Researcher: Which surface does this antibody Fv cover on the target, a bacterial AMP-activated protein kinase glycogen-binding domain-containing protein?

Target: MATHNAGKKKVVFSCKANPGDEVFIAGSFNDWEPAAIPLVDEKGDGNFQKTLFLPKGRHEYKFVINGVWSLDTSCPEWTSNGMGSLNSVIDVQ

Starting design: VH: QVQLQQSGAELVRPGTSVKVSCKASGYDFTESEIEWIKQRPGQGLEWIGVILPIVGRTNYNEKFRVKATLTADKSSSTAYMQLSSLTSDDSAVYFCARIVEDYWGQGTLVTVSA VL: DIVMTQAAPSVPVTPGESVSISCRSSKSLLRSGGETYLFWFLQRPGQSPQVLIYRASNRYSGVPDRFSGSGSGTAFTLRISRVEAEDVGVYYCMQGSTMRITFGSGTRLEIK

The two are predicted to dock like this:
Amino acid sequence: MATHNAGKKKVVFSCKANPGDEVFIAGSFNDWEPAAIPLVDEKGDGNFQKTLFLPKGRHEYKFVINGVWSLDTSCPEWTSNGMGSLNSVIDVQ
Amino acid sequence: QVQLQQSGAELVRPGTSVKVSCKASGYDFTESEIEWIKQRPGQGLEWIGVILPIVGRTNYNEKFRVKATLTADKSSSTAYMQLSSLTSDDSAVYFCARIVEDYWGQGTLVTVSA
Amino acid sequence: DIVMTQAAPSVPVTPGESVSISCRSSKSLLRSGGETYLFWFLQRPGQSPQVLIYRASNRYSGVPDRFSGSGSGTAFTLRISRVEAEDVGVYYCMQGSTMRITFGSGTRLEIK
């Protein structure tokens, strides 16, 4: 528990969706588990957010919106996953 | 079946612009990417850049950042590359591709001639 | 950007013999999922490039088993056993570890 966030950086993920949607983030940091990390629409206006603490380096991820995998279209970097789809990429400094 | 069909060969004058099209079919164009590659006669492959059609976002090889402009029309599933201020160094075959998935257009020959 | 180096611009080979083509990258091509995003392409005269090997060592569908890829980190090799006339062309390595793709300069295979 202690120093769990040592060497990690705060990263805020935001996803625009409909109020009432179920929104998750999955990526290299959680073995792509589709329902493990929920985003919260605190204001009920469809702006879902989640703060994660991630090690420095490159992380690949997608959103899962009502069970459907989606890119983070606000993220400027992506890469092909070699399976006919794309992953969003964040390079944590 | 996935296809990338490019527009035909272009013969153009120096100092002008040209726009090459790449029509995609057989897959979800909007959430896939289209990459553009240059190959001068007898030379290797140069990556120009990539476009993500769903939001029109691009990333360019710095060598081509001023030379090339990548766009996409989601309604026609067509990607475009415009080359500006043409010189003889721009004479090449240009490919559109989904490189990692091994889908390539047939290439478009651009010849810049005085 | 990641620089891809193919030291040999051409390699002559006698039909039926084996050849190896080398490629080096300026940085590791390992991605966060544990895969190494090194690709080998063949371009025959007048054709678009075609993939032979994806993710360092996997043959693409329809590629003969006489083609094999190996290597990790920053050093990679394409081996072609029992070279045939149809193998003539230029072989490129390419990295796909980031969205900013880069190619090696190519190695021309010539039958002597």
């Amino acid at each position: 528990m202690a120093t769990h966030n040592a060497g990690k950086k705060k990263v805020v993920f935001s996803c625009k969706a409909n109020p009432g949607d179920e929104v998750f983030i999955a990526g290299s940091f959680n073995d792509w588990e589709p329902a493990a990390i929920p985003l919260v629409d605190e204001k009920g206006d469809g702006n879902f957010q989640k703060t994660l603490f991630l090690p420095k380096g490159r992380h690949e991820y997608k959103f899962v919106i009502n069970g459907v995998w989606s890119l983070d279209t606000s993220c400027p970097e992506w890469t092909s996953n070699g399976m006919g789809s794309l992953n969003s990429v964040i390079d944590v400094q | 079946q996935v296809q990338l069909q490019q527009s035909g060969a272009e013969l153009v004058r120096p100092g002008t612009s040209v726009k090459v099209s790449c029509k995609a079919s057989g897959y979800d164009f909007t959430e896939s990417e289209i990459e553009w590659i240059k190959q001068r006669p007898g030379q290797g492959l140069e990556w120009i850049g990539v476009i993500l059609p769903i939001v029109g976002r691009t990333n360019y090889n710095e060598k081509f950042r001023v030379k090339a402009t990548l766009t996409a029309d989601k309604s026609s599933s067509t990607a475009y590359m415009q080359l500006s201020s043409l010189t003889s160094d721009d004479s090449a075959v240009y490919f559109c591709a989904r490189i990692v998935e091994d889908y390539w257009g047939q290439g478009t020959l651009v010849t810049v001639s005085a | 950007d990641i620089v891809m180096t193919q030291a040999a611009p051409s390699v002559p080979v006698t039909p039926g013999e084996s050849v190896s083509i080398s490629c080096r990258s300026s940085k590791s091509l390992l991605r966060s999922g544990g895969e190494t995003y090194l690709f080998w392409f063949l371009q025959r005269p007048g054709q678009s490039p075609q993939v032979l090997i994806y993710r360092a060592s996997n043959r693409y569908s329809g590629v003969p088993d006489r083609f094999s890829g190996s290597g990790s980190g920053t050093a990679f090799t394409l081996r072609i056993s029992r070279v045939e006339a149809e193998d003539v062309g230029v072989y490129y390595c390419m990295q796909g570890s980031t969205m900013r793709i880069t190619f090696g300069s190519g190695t021309r295979l010539e039958i002597k």

Modeller: It covers strands and loops in the target's C-terminal half. Structures and binding outcomes here are all computed from models, not measured. Numbering is sequential along each chain; H: and L: mark heavy and light chains, and target residues are unprefixed.

Researcher: Round one is H:L52->N/H:R98->W/L:Y37->F/L:S97->I. H:L52 rests against L71 and W78, and L:Y37 hydrogen-bonds to the N81 backbone. H:R98 grazes G84, and L:S97 grazes R58.

Modeller: It ranks far lower than the start, which remains the reference. No reliable pose emerges. Asparagine may suit that hydrophobic patch poorly, but no substitution is isolated.

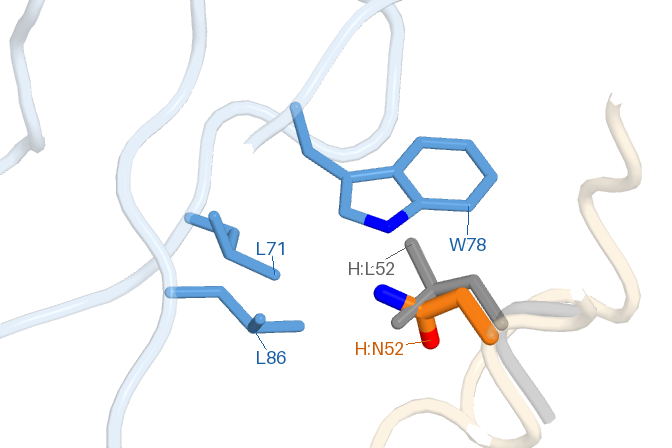
H:L52->N overlaid on the reference pose near L71, W78 and L86, with the old side chain gray, the new orange and target residues blue. These views use one predicted model apiece and draw its polar contacts as dashes; some don't hold up in repeat predictions, and the text doesn't count them.

Researcher: And H:S32->F/H:I51->R/H:V100->H/L:G96->R? H:V100 packs against S80; the others skim L86, W78 and T79, respectively.

Modeller: Predicted binding is greatly reduced. The placement is uncertain; these larger side chains may crowd the interface or disturb the antibody's loops.

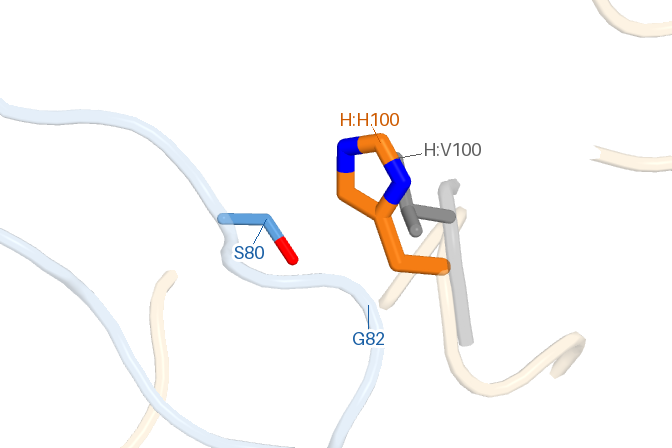
H:V100->H overlaid on the reference pose near S80 and G82.

Researcher: Next is H:L52->M/L:R31->L/L:Y37->Q/L:T98->S. Besides the H:L52 and L:Y37 contacts, this involves L:T98, against R58, and L:R31, which salt-bridges E60 and bonds to T79 and the S80 backbone.

Modeller: It is a much poorer predicted binder, without a dependable pose. Leucine cannot supply arginine's polar bonds, which may contribute.

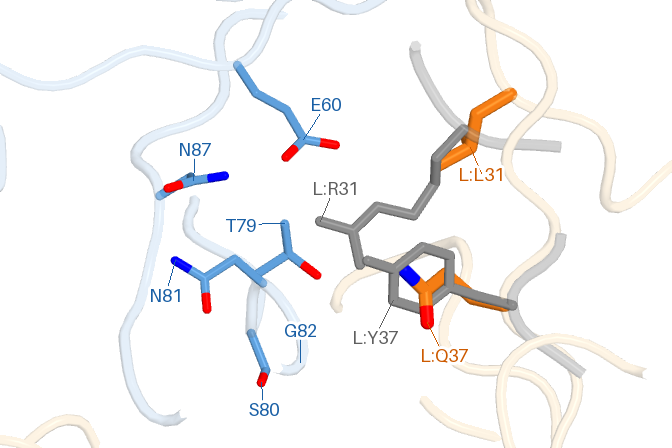
L:R31->L/L:Y37->Q overlaid on the reference pose near E60, T79, S80 and N81.

Researcher: What about H:E33->D/H:E101->D/L:Y37->R/L:S97->W? H:E33 bonds to W78 and touches L86; H:E101 bonds to S80 and touches G84. The light-chain pair meet N81 and R58, as before.

Modeller: Predicted binding is improved, making this the reference. H:D33 keeps its bond and packs against W78 too, while H:D101 only brushes the target. L:R37 salt-bridges E60 and bonds to T79, and L:W97 lies against R58, adding a backbone hydrogen bond. H:R98 gains a bond to the G84 backbone. L:R31 loses T79 and S80 and sits near the like-charged R58. The added charge pairing and packing plausibly outweigh those losses.

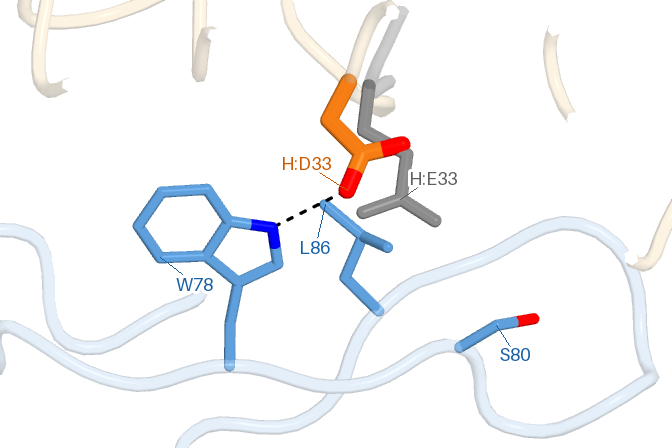
H:E33->D beside W78, S80 and L86.

Researcher: Round five is H:V55->I/L:R31->Y. The valine touches T73; the arginine still pairs with E60, close to R58.

Modeller: The pair is predicted to be helpful and is carried forward. L:Y31 bonds to R58 and packs against R58, E60 and V89. A neutral ring probably relieves repulsion while L:R37 satisfies E60. L:S32 gains bonds to the K56 and R58 backbones, and H:D101 to S80. H:I55 keeps T73, though H:I54 loses it.

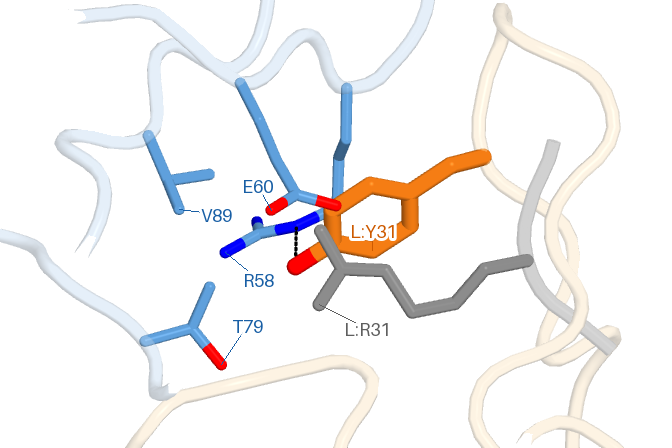
L:R31->Y beside R58, E60, T79 and V89.

Researcher: Then H:D101->E/L:W97->A? The aspartate bonds to S80, and the tryptophan lies against R58.

Modeller: This ranks far lower. H:E101 still bonds to S80 and L:A97 keeps the backbone bond, but the packing on R58 disappears. So do the L:S32 bonds and L:Y31's contact with V89, suggesting that the tryptophan supports its neighbours.

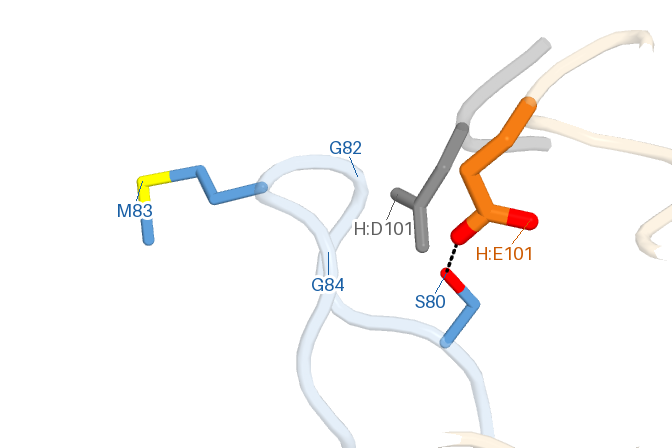
H:D101->E beside S80, G82, M83 and G84.

Researcher: How does H:E31->L/H:L52->V/H:D101->N/L:Y31->R fare? H:E31 skims S85 and L86; the others contact L71 and W78, S80, and the R58 patch, respectively.

Modeller: It is predicted to be very harmful. With no trustworthy pose, lost hydrophobic reach and renewed repulsion are only possibilities.

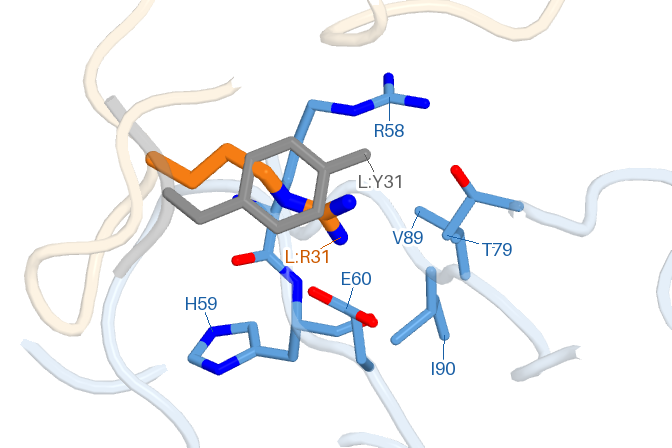
L:Y31->R overlaid on the reference pose near R58, E60 and V89.

Researcher: And H:I51->A/L:Y31->R? The isoleucine just brushes W78, while the tyrosine bonds to R58 and covers E60 and V89.

Modeller: Predicted binding is sharply reduced. The pose shifts, and L:R31 faces R58 without tyrosine's contacts. H:L52 trades L71 for L86, and bonds to the C75 and G84 backbones vanish. Repulsion is a likely cause, though H:A51, still brushing W78, may contribute.

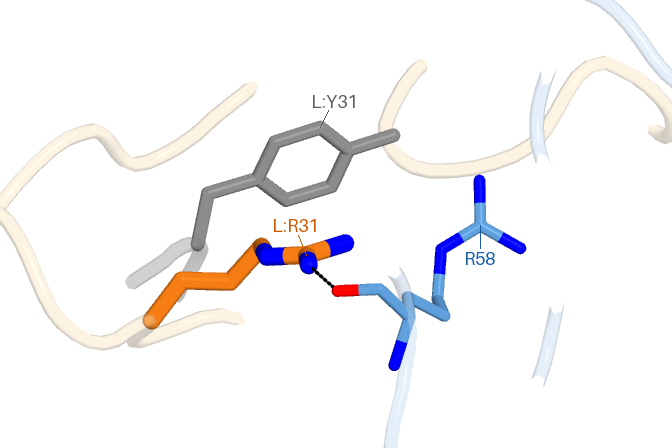
L:Y31->R near R58, with the old binder overlaid on the new pose.

Researcher: Round nine is H:D33->W/H:V100->E. The aspartate bonds to W78 and touches L86; the valine touches S80.

Modeller: It is a far poorer predicted binder. H:W33 spreads over S80 and G84 to L86 but loses the W78 bond, while H:E100 still touches S80. H:L52 again leaves L71, and L:M99 loses its backbone bond to E77. Extra bulk apparently cannot replace these specific contacts.

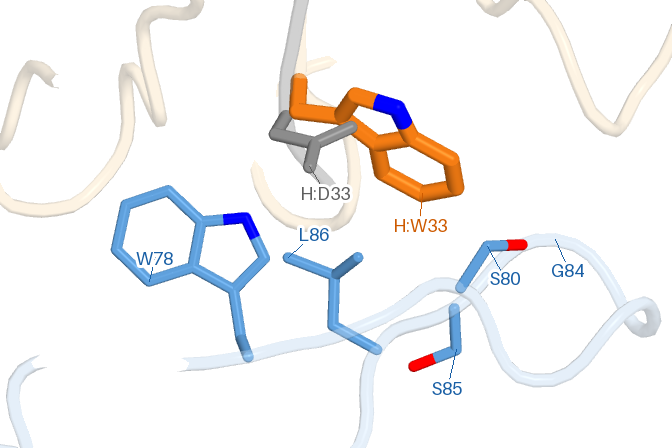
H:D33->W beside W78, S80, G84, S85 and L86.

Researcher: What of H:V50->L/H:R57->K/L:Y31->L/L:R37->M? H:V50 touches W78. H:R57 bonds to the T73 and C75 backbones and lies against P76 and W78. The light-chain pair bond to R58, E60, T79 and S80.

Modeller: This ranks much lower and has no credible pose. Nonpolar replacements cannot make the light-chain pair's bonds, a possible explanation.

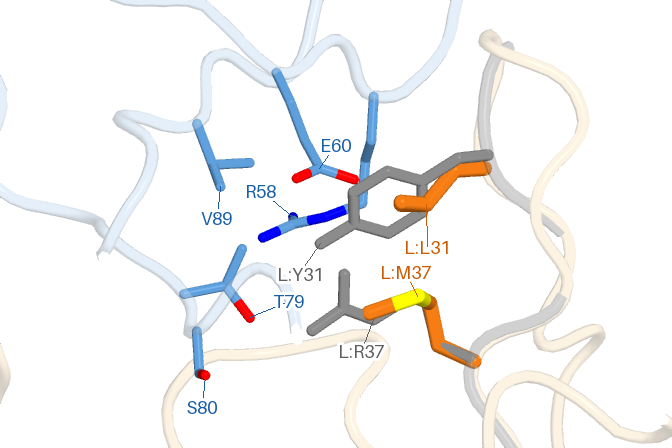
L:Y31->L/L:R37->M overlaid on the reference pose near R58, E60 and T79.

Researcher: Next comes H:S32->Y/H:R57->S/L:Y31->Q/L:R37->K. H:S32 skims L86, and the others hold the sites just described.

Modeller: The set is predicted to be strongly harmful. Its pose is unresolved, but staying polar appears insufficient, perhaps because shape matters too.

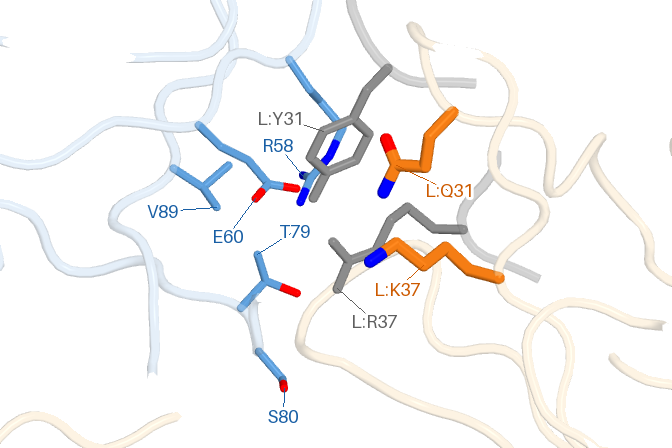
L:R37->K/L:Y31->Q near R58, E60, T79 and V89.

Researcher: And H:R57->K/H:D101->T/L:R37->K/L:T98->K? The arginines hold their usual sites, H:D101 bonds to S80, and L:T98 now bonds to E77.

Modeller: Predicted binding is heavily reduced. H:K57 retains only W78 packing, and L:K37 keeps the salt bridge but loses the T79 bond. H:T101 has no lasting contact, L:K98 only skims R58 and E77, and H:R98 and L:Y31 lose bonds. Lysine preserves charge but probably cannot reproduce arginine's branched hydrogen bonding.

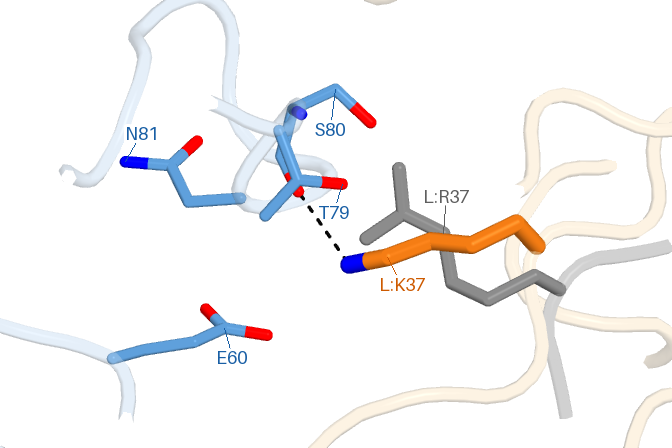
L:R37->K near E60, T79 and S80, with the old binder overlaid on the new pose.

Researcher: Round thirteen is H:R57->Q/H:D101->S/L:R37->E/L:G96->L. It changes the same arginines and S80 partner, plus a glycine grazing T79.

Modeller: It ranks far lower, with no reliable placement. Glutamate facing E60 could repel, though the other substitutions cloud the cause.

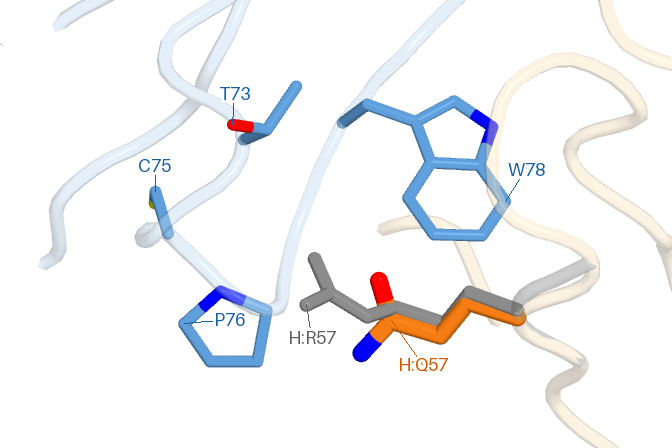
H:R57->Q overlaid on the reference pose near T73, C75, P76 and W78.

Researcher: How about H:S32->G/H:I54->L/L:G96->D/L:M99->L? H:S32 and L:G96 skim L86 and T79, and H:I54 has no persistent contact. L:M99 packs against E77 and W78, with a backbone bond to E77.

Modeller: This is a better predicted binder and becomes the reference. L:L99 preserves methionine's contacts, while H:G32, H:L54 and L:D96 only brush the target. L:S32 gains a further bond to the R58 backbone, but H:D101 and L:T98 lose their bonds. The contacts don't clearly explain the gain.

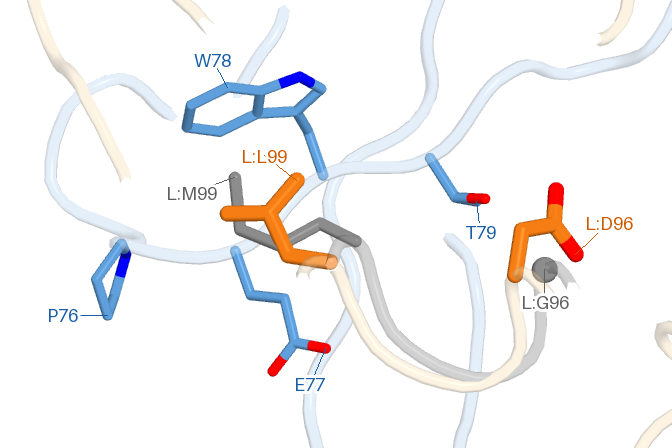
L:M99->L/L:G96->D beside P76, E77, W78 and T79.

Researcher: Then H:D33->E/H:L54->I/L:D96->S/L:W97->S? H:D33 meets W78 and L86, H:L54 and L:D96 graze T73 and T79, and L:W97 lies against R58.

Modeller: It is predicted to be very harmful. H:E33 and L:S96 keep similar contacts, and H:I54 drifts from T73. L:S97 retains the backbone bond without the packing, and L:S32 loses contacts along K56 to H59. This echoes round six, again implicating the missing tryptophan.

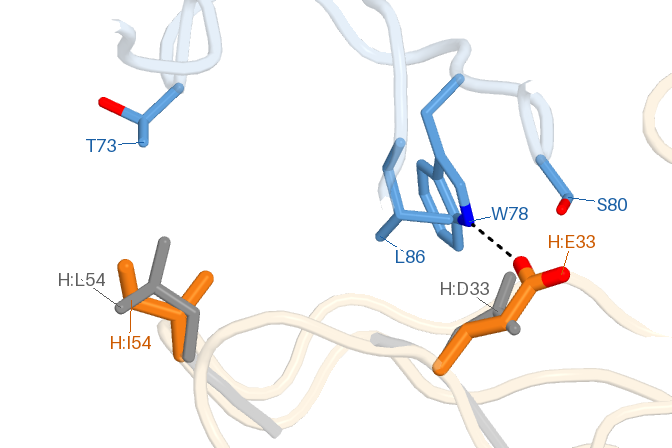
H:D33->E/H:L54->I beside T73, W78, S80 and L86.

Researcher: And H:V50->Y/H:I55->T/H:D101->N/L:Y31->P? The first two touch W78 and T73, H:D101 skims S80 and G82 to G84, and L:Y31 covers the R58 patch.

Modeller: Predicted binding is greatly reduced, and the pose is uncertain. Tyrosine might crowd W78, while proline removes an aromatic ring and could distort its loop.

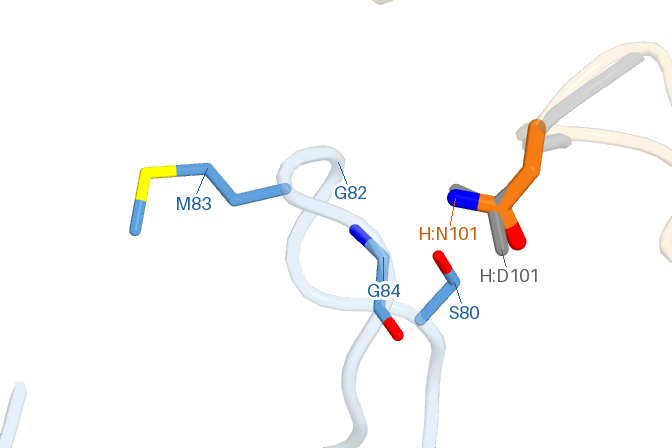
H:D101->N overlaid on the reference pose near S80, G82, M83 and G84.

Researcher: Which design ranks highest overall?

Modeller: The round fourteen design, which also carries the substitutions from rounds four and five. It is a far better predicted binder than the start, with a confidently modelled interface.

Final design: VH: QVQLQQSGAELVRPGTSVKVSCKASGYDFTEGDIEWIKQRPGQGLEWIGVILPLIGRTNYNEKFRVKATLTADKSSSTAYMQLSSLTSDDSAVYFCARIVDDYWGQGTLVTVSA VL: DIVMTQAAPSVPVTPGESVSISCRSSKSLLYSGGETRLFWFLQRPGQSPQVLIYRASNRYSGVPDRFSGSGSGTAFTLRISRVEAEDVGVYYCMQDWTLRITFGSGTRLEIK

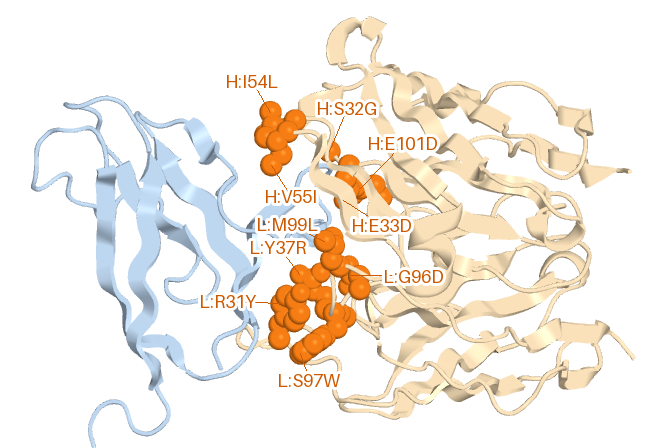
The final complex, with the target pale blue, the binder pale orange and side chains differing from the start as orange spheres.

Researcher: What does this target want from a binder?

Modeller: Around W78, the predictions favor aliphatic side chains at H:50, H:52 and L:99, an acidic hydrogen-bond acceptor at H:33, and arginine at H:57 reaching the T73 and C75 backbones. H:I55 covers T73, H:V100 covers S80, and H:R98 and L:R55 bond to the G84 and S80 backbones.

Around R58, they favor aromatics at L:31 and L:97, serine at L:32 for backbone bonds, and arginine at L:37 for E60 and T79.

They disfavor positive charge at L:31 alongside L:R37, small residues at L:97, bulk at H:33, and lysine in place of the H:57 and L:37 arginines. Because substitutions always come in groups, each preference remains an inference.